The target was a MerR family transcriptional regulator from Gluconobacter cerinus.

Target sequence: MTAKTLTIGELAKASATTPRTLRHFEALGLIKPSRSENGRRVYTLQTISTLARMFLLKRMGFSLAEIRPWN

Starting antibody Fv, numbered sequentially along each chain: VH: QVQLLESGGKLVKPGGSLRLSCAASGFTSKFDLHIWIRQAPGKGLEWISYILQARGIKIYADSLMGRFTISRDNAKNSLYLQMNSLRTEDTAVYYCARKPLFSYDPSDDDDWSQHWGQGTLVTVSS VL: DIVMTQSPLSLPVTPGEPASISCRSSQSLSRKPGFLFLEWYLQKPGQSPQLLIYLVFFRSSGVPDRFSGSGSGTDFTLKISRVEAEDAGVYYCMQFFHDPHTFGGGTKVEIK

Predicted starting complex, target first:
Amino acid sequence: MTAKTLTIGELAKASATTPRTLRHFEALGLIKPSRSENGRRVYTLQTISTLARMFLLKRMGFSLAEIRPWN
Amino acid sequence: QVQLLESGGKLVKPGGSLRLSCAASGFTSKFDLHIWIRQAPGKGLEWISYILQARGIKIYADSLMGRFTISRDNAKNSLYLQMNSLRTEDTAVYYCARKPLFSYDPSDDDDWSQHWGQGTLVTVSS
Amino acid sequence: DIVMTQSPLSLPVTPGEPASISCRSSQSLSRKPGFLFLEWYLQKPGQSPQLLIYLVFFRSSGVPDRFSGSGSGTDFTLKISRVEAEDAGVYYCMQFFHDPHTFGGGTKVEIK
């Protein structure tokens, strides 16, 4: 079963946000893109799950700093 | 592996009080919701309450009319439900559940994985 | 509170046939940023409930691909493409978009 991938524009639409916001989250390490066979930045459907959980945690009062990985 | 075990269910008279416990084994995080759900005999599931201790959030179903209090002891990894002014309608199997809201582990494919206890029976009868 | 209404209440199914269960919310579960916090659960006889589907569409780990979820707004559907004997039990939808969280009334799937 091949996982469906999304462009940044498709992900932005699916999550009702903007590519600018998604690139900001990527810069903070909160989401991680992959590369397609053509070298384009793509995201998996599991990225939607991650964004949903980030939204829920922010709604519950967690800051982005609190939900970023420590790495 | 997280495992949950409820205890404290027994027969009580209307108007009485009872405290249920839910002991968790295994890791829990500050991002977890800890939840009580009940099921009256032959009926559907009824959500009761959750606690998110890290933010001081406690939410209750309106049907409880302030009679129940959820709490958690993080050191003992235990969840509690204090039930007061019990009524015959409170007769049910009470489940505890853990709902993780976030995990950073990239190898964890089941981000919304939940754990449920086996339930403890509360009977309210004269 | 958001009321979750399921139909049918009882669904007898012949093994190998498809099944479809409907769940309707009294208010839209959509908002910016467009996430739908709706889940499907199965409670097999004598067992605790288990999560099948989260975020309307995604199967929980270990759930067979004959289960699929769909819907938006107020209308949601769980489909089983070919029912097997082990699929018998009561199916519940649940929203946690608003506090308090609420379950649907359940749909009992029986194998004929």

All structures and binding effects described here were computed, and experiments might show otherwise.

The first design combined heavy-chain Arg55Lys and Tyr104Pro. Arg55 had hydrogen-bonded to the target's Gly61 backbone, touched Phe62 and formed a salt bridge with Glu66, while Tyr104 lay against target Ile67, Arg68 and Pro69. The design ranked level with the starting antibody, which remained the baseline. Lysine reproduced arginine's contacts, probably because both carry a positive charge on a flexible arm. Proline only grazed target Pro69, a loss with no evident cost.

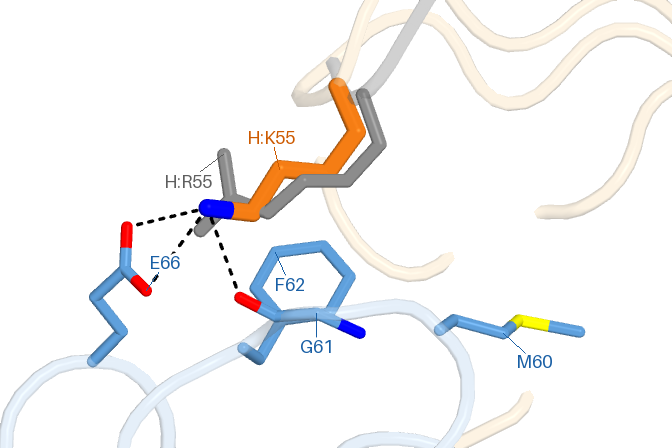
Heavy-chain Arg55Lys near Gly61, Phe62 and Glu66, with the old side chain gray, the new one orange and target residues blue. Dashes in these pictures mark polar contacts in a single prediction; the text goes by what most predictions agree on, which may be fewer bonds.

Light-chain Pro33Thr and Phe37Tyr came next. Pro33 had rested on target Ala16 and Phe55, and Phe37 on Ala52, Phe55 and Leu56. The pair ranked better and became the baseline. Thr33 retained target Phe55, while Tyr37 exchanged that contact for a hydrogen bond to the Ala52 backbone. The added hydroxyl may have anchored the ring, though neither change was tested alone.

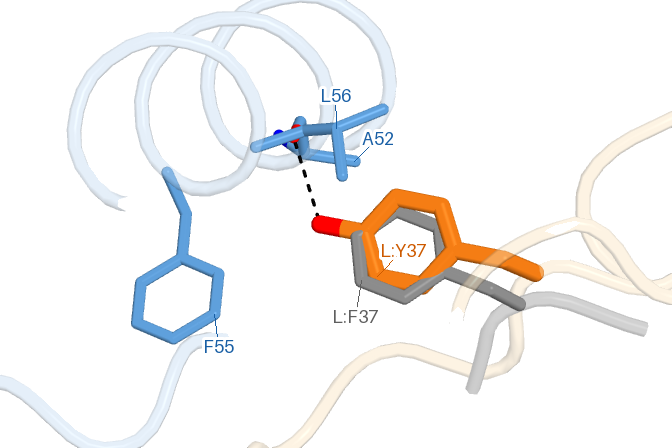
Light-chain Phe37Tyr beside target Ala52, Phe55 and Leu56.

Heavy-chain Phe102Gln was paired with the light-chain reversion Tyr37Phe. Phe102 had touched target Arg53, Leu57 and Ile67, and Tyr37 had bonded to Ala52. The prediction was essentially unchanged, and the baseline stood. Phe37 traded the bond for contact with target Phe55, while Gln102 gave up packing but hydrogen-bonded to the target's Ile67 backbone. Gains and losses may have cancelled.

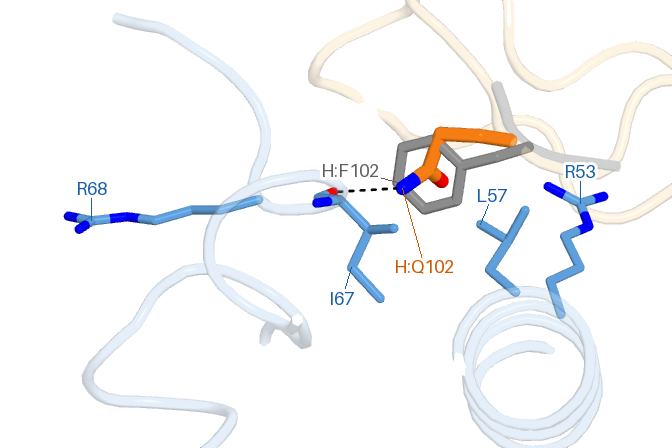
Heavy-chain Phe102Gln among target Arg53, Leu57 and Ile67.

Heavy-chain Tyr50Lys and Phe102Pro replaced a ring that brushed target Met60 and the ring spanning Arg53, Leu57 and Ile67. This design came out behind in the prediction. Lys50 found no lasting partner, and Pro102 reached only target Arg53. Proline was probably too small to cover the hydrophobic patch, although the lysine may have shared the blame.

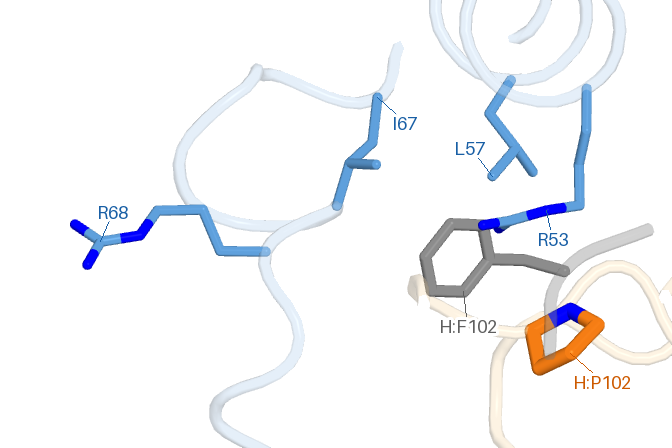
Heavy-chain Phe102Pro with target Arg53, Leu57 and Ile67.

Another design introduced heavy-chain Phe31Trp and Ser103Glu. Phe31 had sat against target Leu57, Phe62 and Ile67, whereas Ser103 scarcely reached Arg53. It ranked about the same and was not kept. Trp31 touched target Glu66 in place of Ile67, and Glu103 formed a salt bridge with target Arg53, but heavy-chain Trp112 lost its hydrogen bond to target Ser49. That loss, or the cost of stripping water from charged groups, may have offset the bridge.

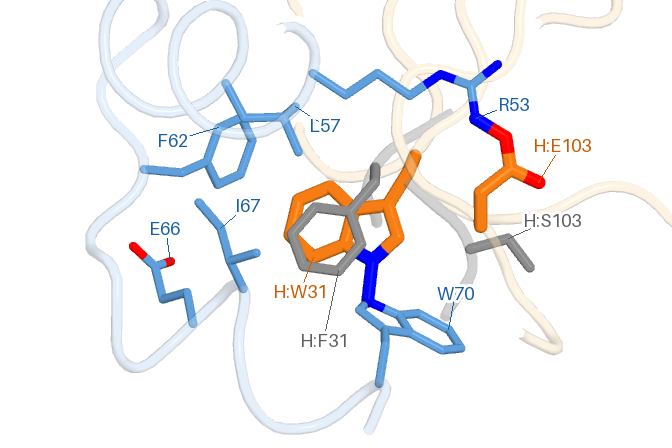
Heavy-chain Phe31Trp and Ser103Glu near target Arg53, Leu57, Phe62 and Glu66.

Heavy-chain Leu52Ile and Arg55Tyr altered CDR-H2, where Leu52 had covered target Met60 and Phe62, and Arg55 had engaged Gly61, Phe62 and Glu66. The combination was computed to be unfavorable. Ile52 held only target Met60 and Tyr55 only Phe62, the antibody shifted, and heavy-chain Phe31 lost its hydrophobic contacts. Removing the salt bridge and backbone hydrogen bond, together with the altered branching at position 52, plausibly unseated this region.

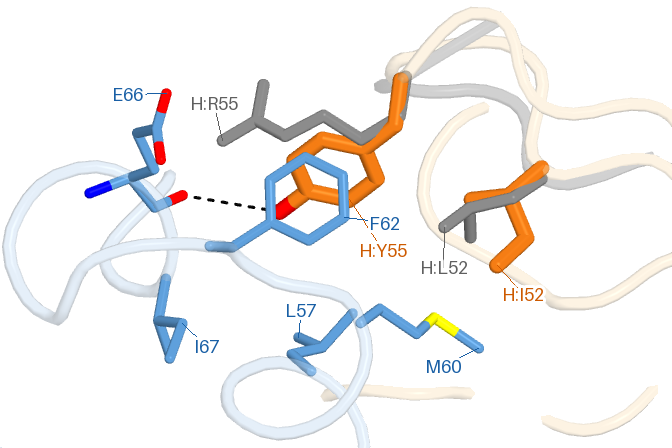
Heavy-chain Leu52Ile and Arg55Tyr near target Met60, Phe62 and Glu66, with the old binder superimposed on the new pose.

Heavy-chain Leu52Asn and Phe102Trp revisited the leucine on target Met60 and Phe62 and the ring on target Arg53, Leu57 and Ile67. Predicted to bind more tightly, this design became the baseline. Asn52 preserved leucine's contacts. Trp102 extended its packing to target Thr50 and Met54 and hydrogen-bonded to the Ile67 backbone. Heavy-chain Arg55 and Tyr104 also gained bonds to the target backbone, at Met60 and Glu66. Tryptophan's broad ring and NH group seemed to unite what phenylalanine and glutamine had offered separately, though Asn52 may also have contributed.

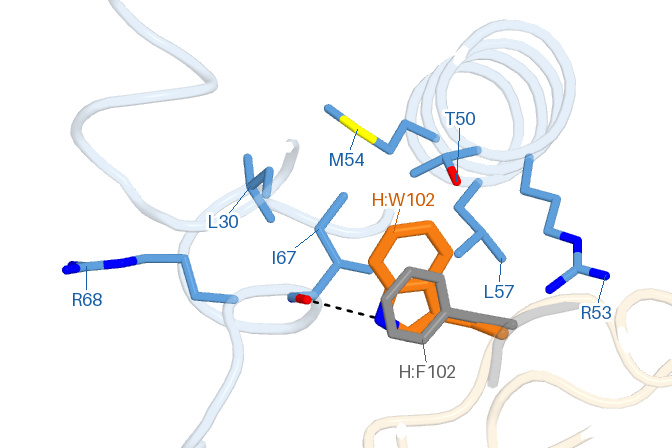
Heavy-chain Phe102Trp among target Thr50, Arg53, Met54, Leu57 and Ile67.

Heavy-chain Phe31Asn and Trp112Phe followed. Phe31 had contacted target Leu57, Phe62 and Ile67, and Trp112 had lain across target Ala52, Arg53 and Leu56. The design ranked worse. Asn31 no longer reached target Ile67, and Phe112 kept only Arg53. Both replacements were smaller, so reduced burial of nonpolar surface was a likely cause.

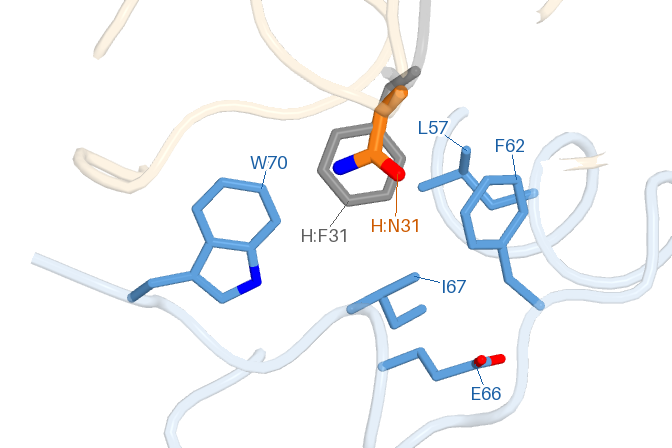
Heavy-chain Phe31Asn beside target Leu57, Phe62 and Ile67.

Heavy-chain Arg55Lys returned, now with light-chain Phe35Ile. In this baseline, Arg55 had bonded to the target backbone at Met60 and Gly61 and touched Phe62, while Phe35 met target Ser15, Ile48, Leu51, Ala52 and Phe55. The pair came out ahead in the prediction and was carried forward. Lys55 lost the bond to target Met60 but restored the Glu66 salt bridge, and Ile35 kept all of phenylalanine's partners. Either the recovered charge pairing or a better aliphatic fit could have been responsible.

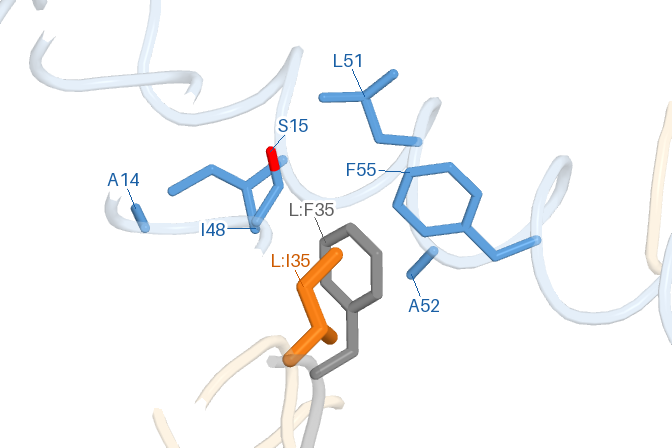
Light-chain Phe35Ile among target Ser15, Ile48, Leu51, Ala52 and Phe55.

Heavy-chain Trp102Ile accompanied the light-chain reversion Ile35Phe. Trp102 had stretched from target Thr50 to Ile67, and Ile35 had occupied the patch around target Ile48 and Leu51. The design was predicted to bind more weakly. Ile102 touched only target Leu57 and made no backbone bond, whereas Phe35 kept the same neighbors. The contacts thus pointed to the missing tryptophan, without isolating its effect.

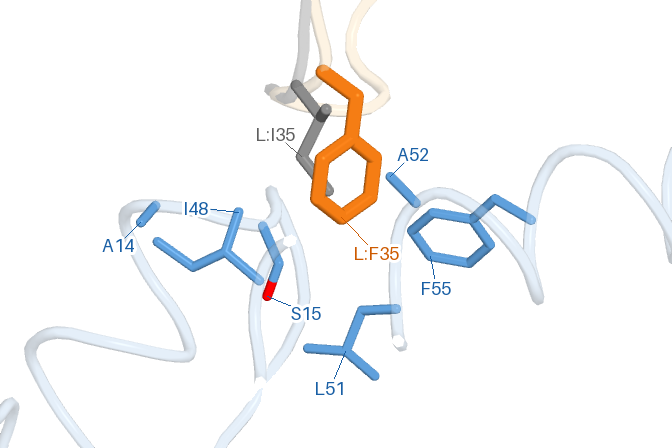
Light-chain Ile35Phe with target Ser15, Ile48, Leu51, Ala52 and Phe55.

In the light chain, Arg31Thr and Phe97Ser were tried together. Arg31 had skimmed target Ala16, while Phe97 leaned on target Arg59 and bonded to it through its own backbone. The changes were computed to be unfavorable. Ser97 kept the bond without the packing, Thr31 only grazed target Arg59, and light-chain Ile35 lost target Ser15, Ile48 and Leu51. The backbone bond apparently could not make up for the looser packing.

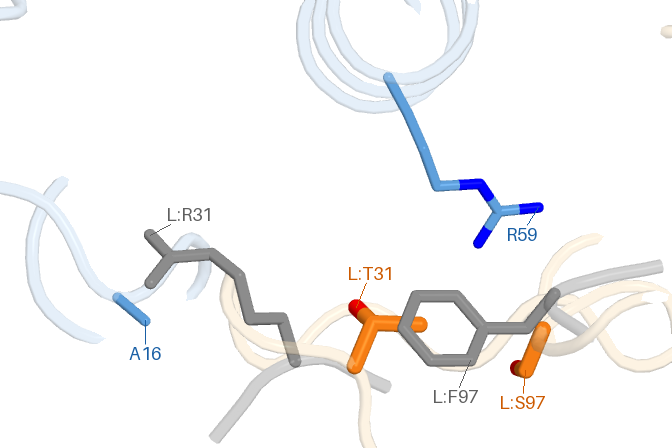
Light-chain Arg31Thr and Phe97Ser near target Ala16 and Arg59.

Heavy-chain Ala54Gly was combined with light-chain Tyr54Trp. The alanine had touched target Phe62, and the tyrosine, a framework residue, had hydrogen-bonded to target Gln46. This design ranked worse than the baseline. Glycine hardly reached Phe62, tryptophan settled on target Ser49 without the Gln46 bond, and heavy-chain Lys55 lost its bond to target Gly61. These losses probably outweighed the new packing, which included heavy-chain Tyr50 on target Met60.

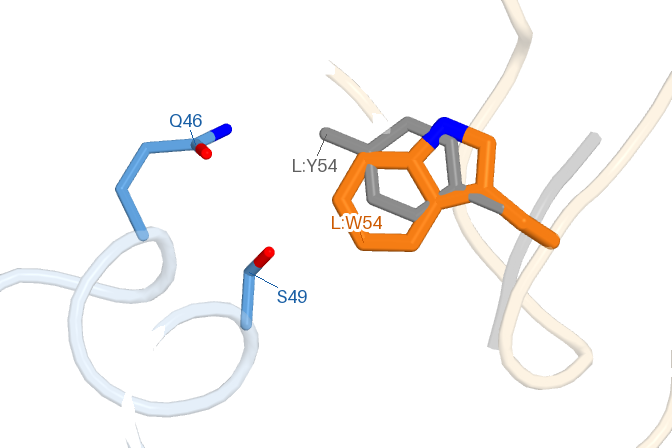
Light-chain Tyr54Trp beside target Gln46 and Ser49.

Light-chain Lys32Arg and Tyr37Asp changed CDR-L1, where Lys32 had brushed target Ala16 and Tyr37 had both packed against and bonded to target Ala52. The design fell far behind in the prediction. Arg32 remained marginal, Asp37 made no stable contact, and heavy-chain Trp112 lost its hold on target Ser49 and Ala52. A short, charged side chain was probably ill suited to this largely nonpolar helix face.

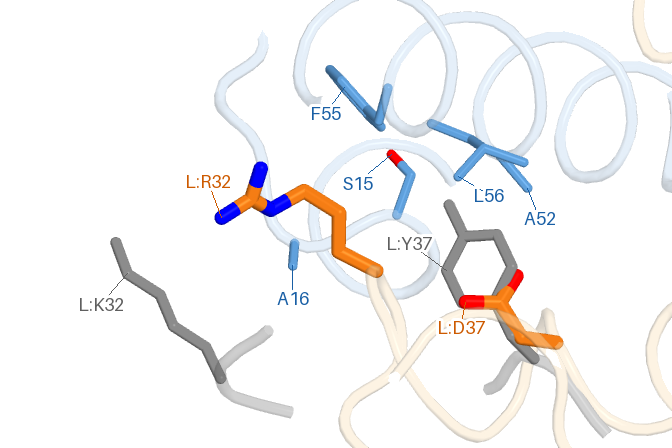
Light-chain Lys32Arg and Tyr37Asp near target Ala16, Ala52, Phe55 and Leu56.

Light-chain Tyr37Arg and Phe58Asn replaced the tyrosine on target Ala52 and a ring on target Leu45. This pair ranked far worse. Arg37 made only glancing contact with target Phe55, as did Asn58 with Leu45, and a new salt bridge from light-chain Asp99 to target Arg59 did not compensate. Position 37 seemed to prefer an aromatic ring to either charge, although each charged variant carried a second change.

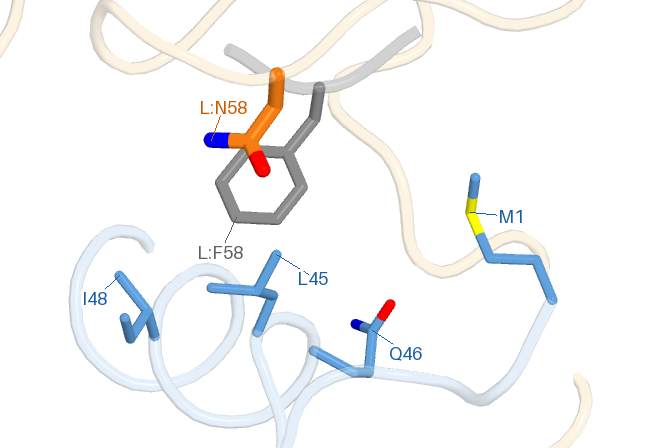
Light-chain Phe58Asn beside target Leu45, Gln46 and Ile48.

Heavy-chain Phe31Ala was tested with light-chain Tyr54Asn. Phe31 had covered target Leu57 and Phe62, and Tyr54 had bonded to target Gln46. Weaker binding was predicted, and the baseline stayed. Ala31 retained only target Leu57, Asn54 had no steady partner, and heavy-chain Tyr104 and Trp112 lost hydrogen bonds. Both replacements were probably too short to span the gap to the target.

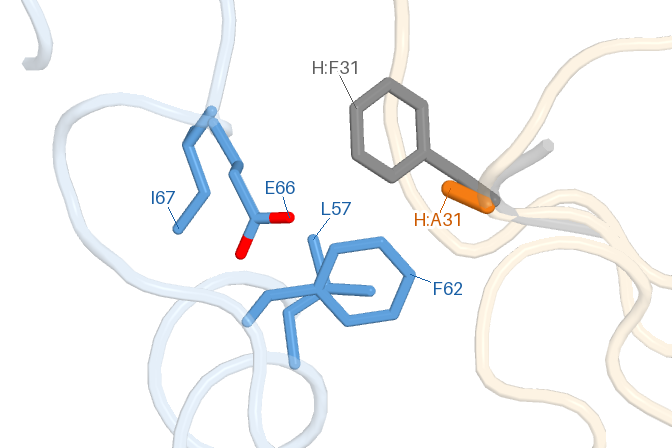
Heavy-chain Phe31Ala with target Leu57, Phe62 and Ile67.

The best design overall carried heavy-chain Leu52Asn, Arg55Lys and Phe102Trp with light-chain Pro33Thr, Phe35Ile and Phe37Tyr. It ranked far better than the starting antibody, and its interface was predicted with confidence.

Final sequence: VH: QVQLLESGGKLVKPGGSLRLSCAASGFTSKFDLHIWIRQAPGKGLEWISYINQAKGIKIYADSLMGRFTISRDNAKNSLYLQMNSLRTEDTAVYYCARKPLWSYDPSDDDDWSQHWGQGTLVTVSS VL: DIVMTQSPLSLPVTPGEPASISCRSSQSLSRKTGILYLEWYLQKPGQSPQLLIYLVFFRSSGVPDRFSGSGSGTDFTLKISRVEAEDAGVYYCMQFFHDPHTFGGGTKVEIK

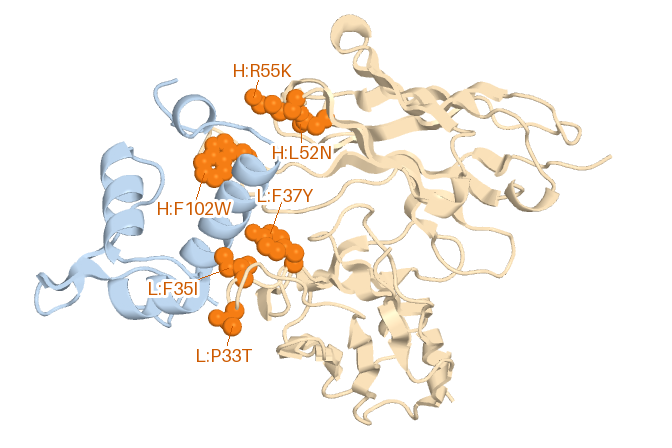
The final complex, with the target pale blue, the binder pale orange and side chains that differ from the start as orange spheres.

Taken together, the predictions favored hydrophobic coverage of the target helix around Ala52, Leu56 and Leu57 and of the adjoining Met60 and Phe62, supported by hydrogen bonds to the target backbone. In the heavy chain, this meant tryptophan at 102, large aromatics at 31 and 112, and a flexible positive residue at 55 within reach of target Gly61 and Glu66. In the light chain, it meant an aromatic ring at 37, a hydrophobic residue such as isoleucine at 35, tyrosine at 54 for target Gln46, and rings at 58 and 97 for target Leu45 and Arg59. Because changes came in pairs, these individual preferences remained inferences. The predictions generally disfavored shrinking the aromatic anchors, did not reliably reward extra salt bridges, and went most strongly against designs with a charge at light-chain position 37.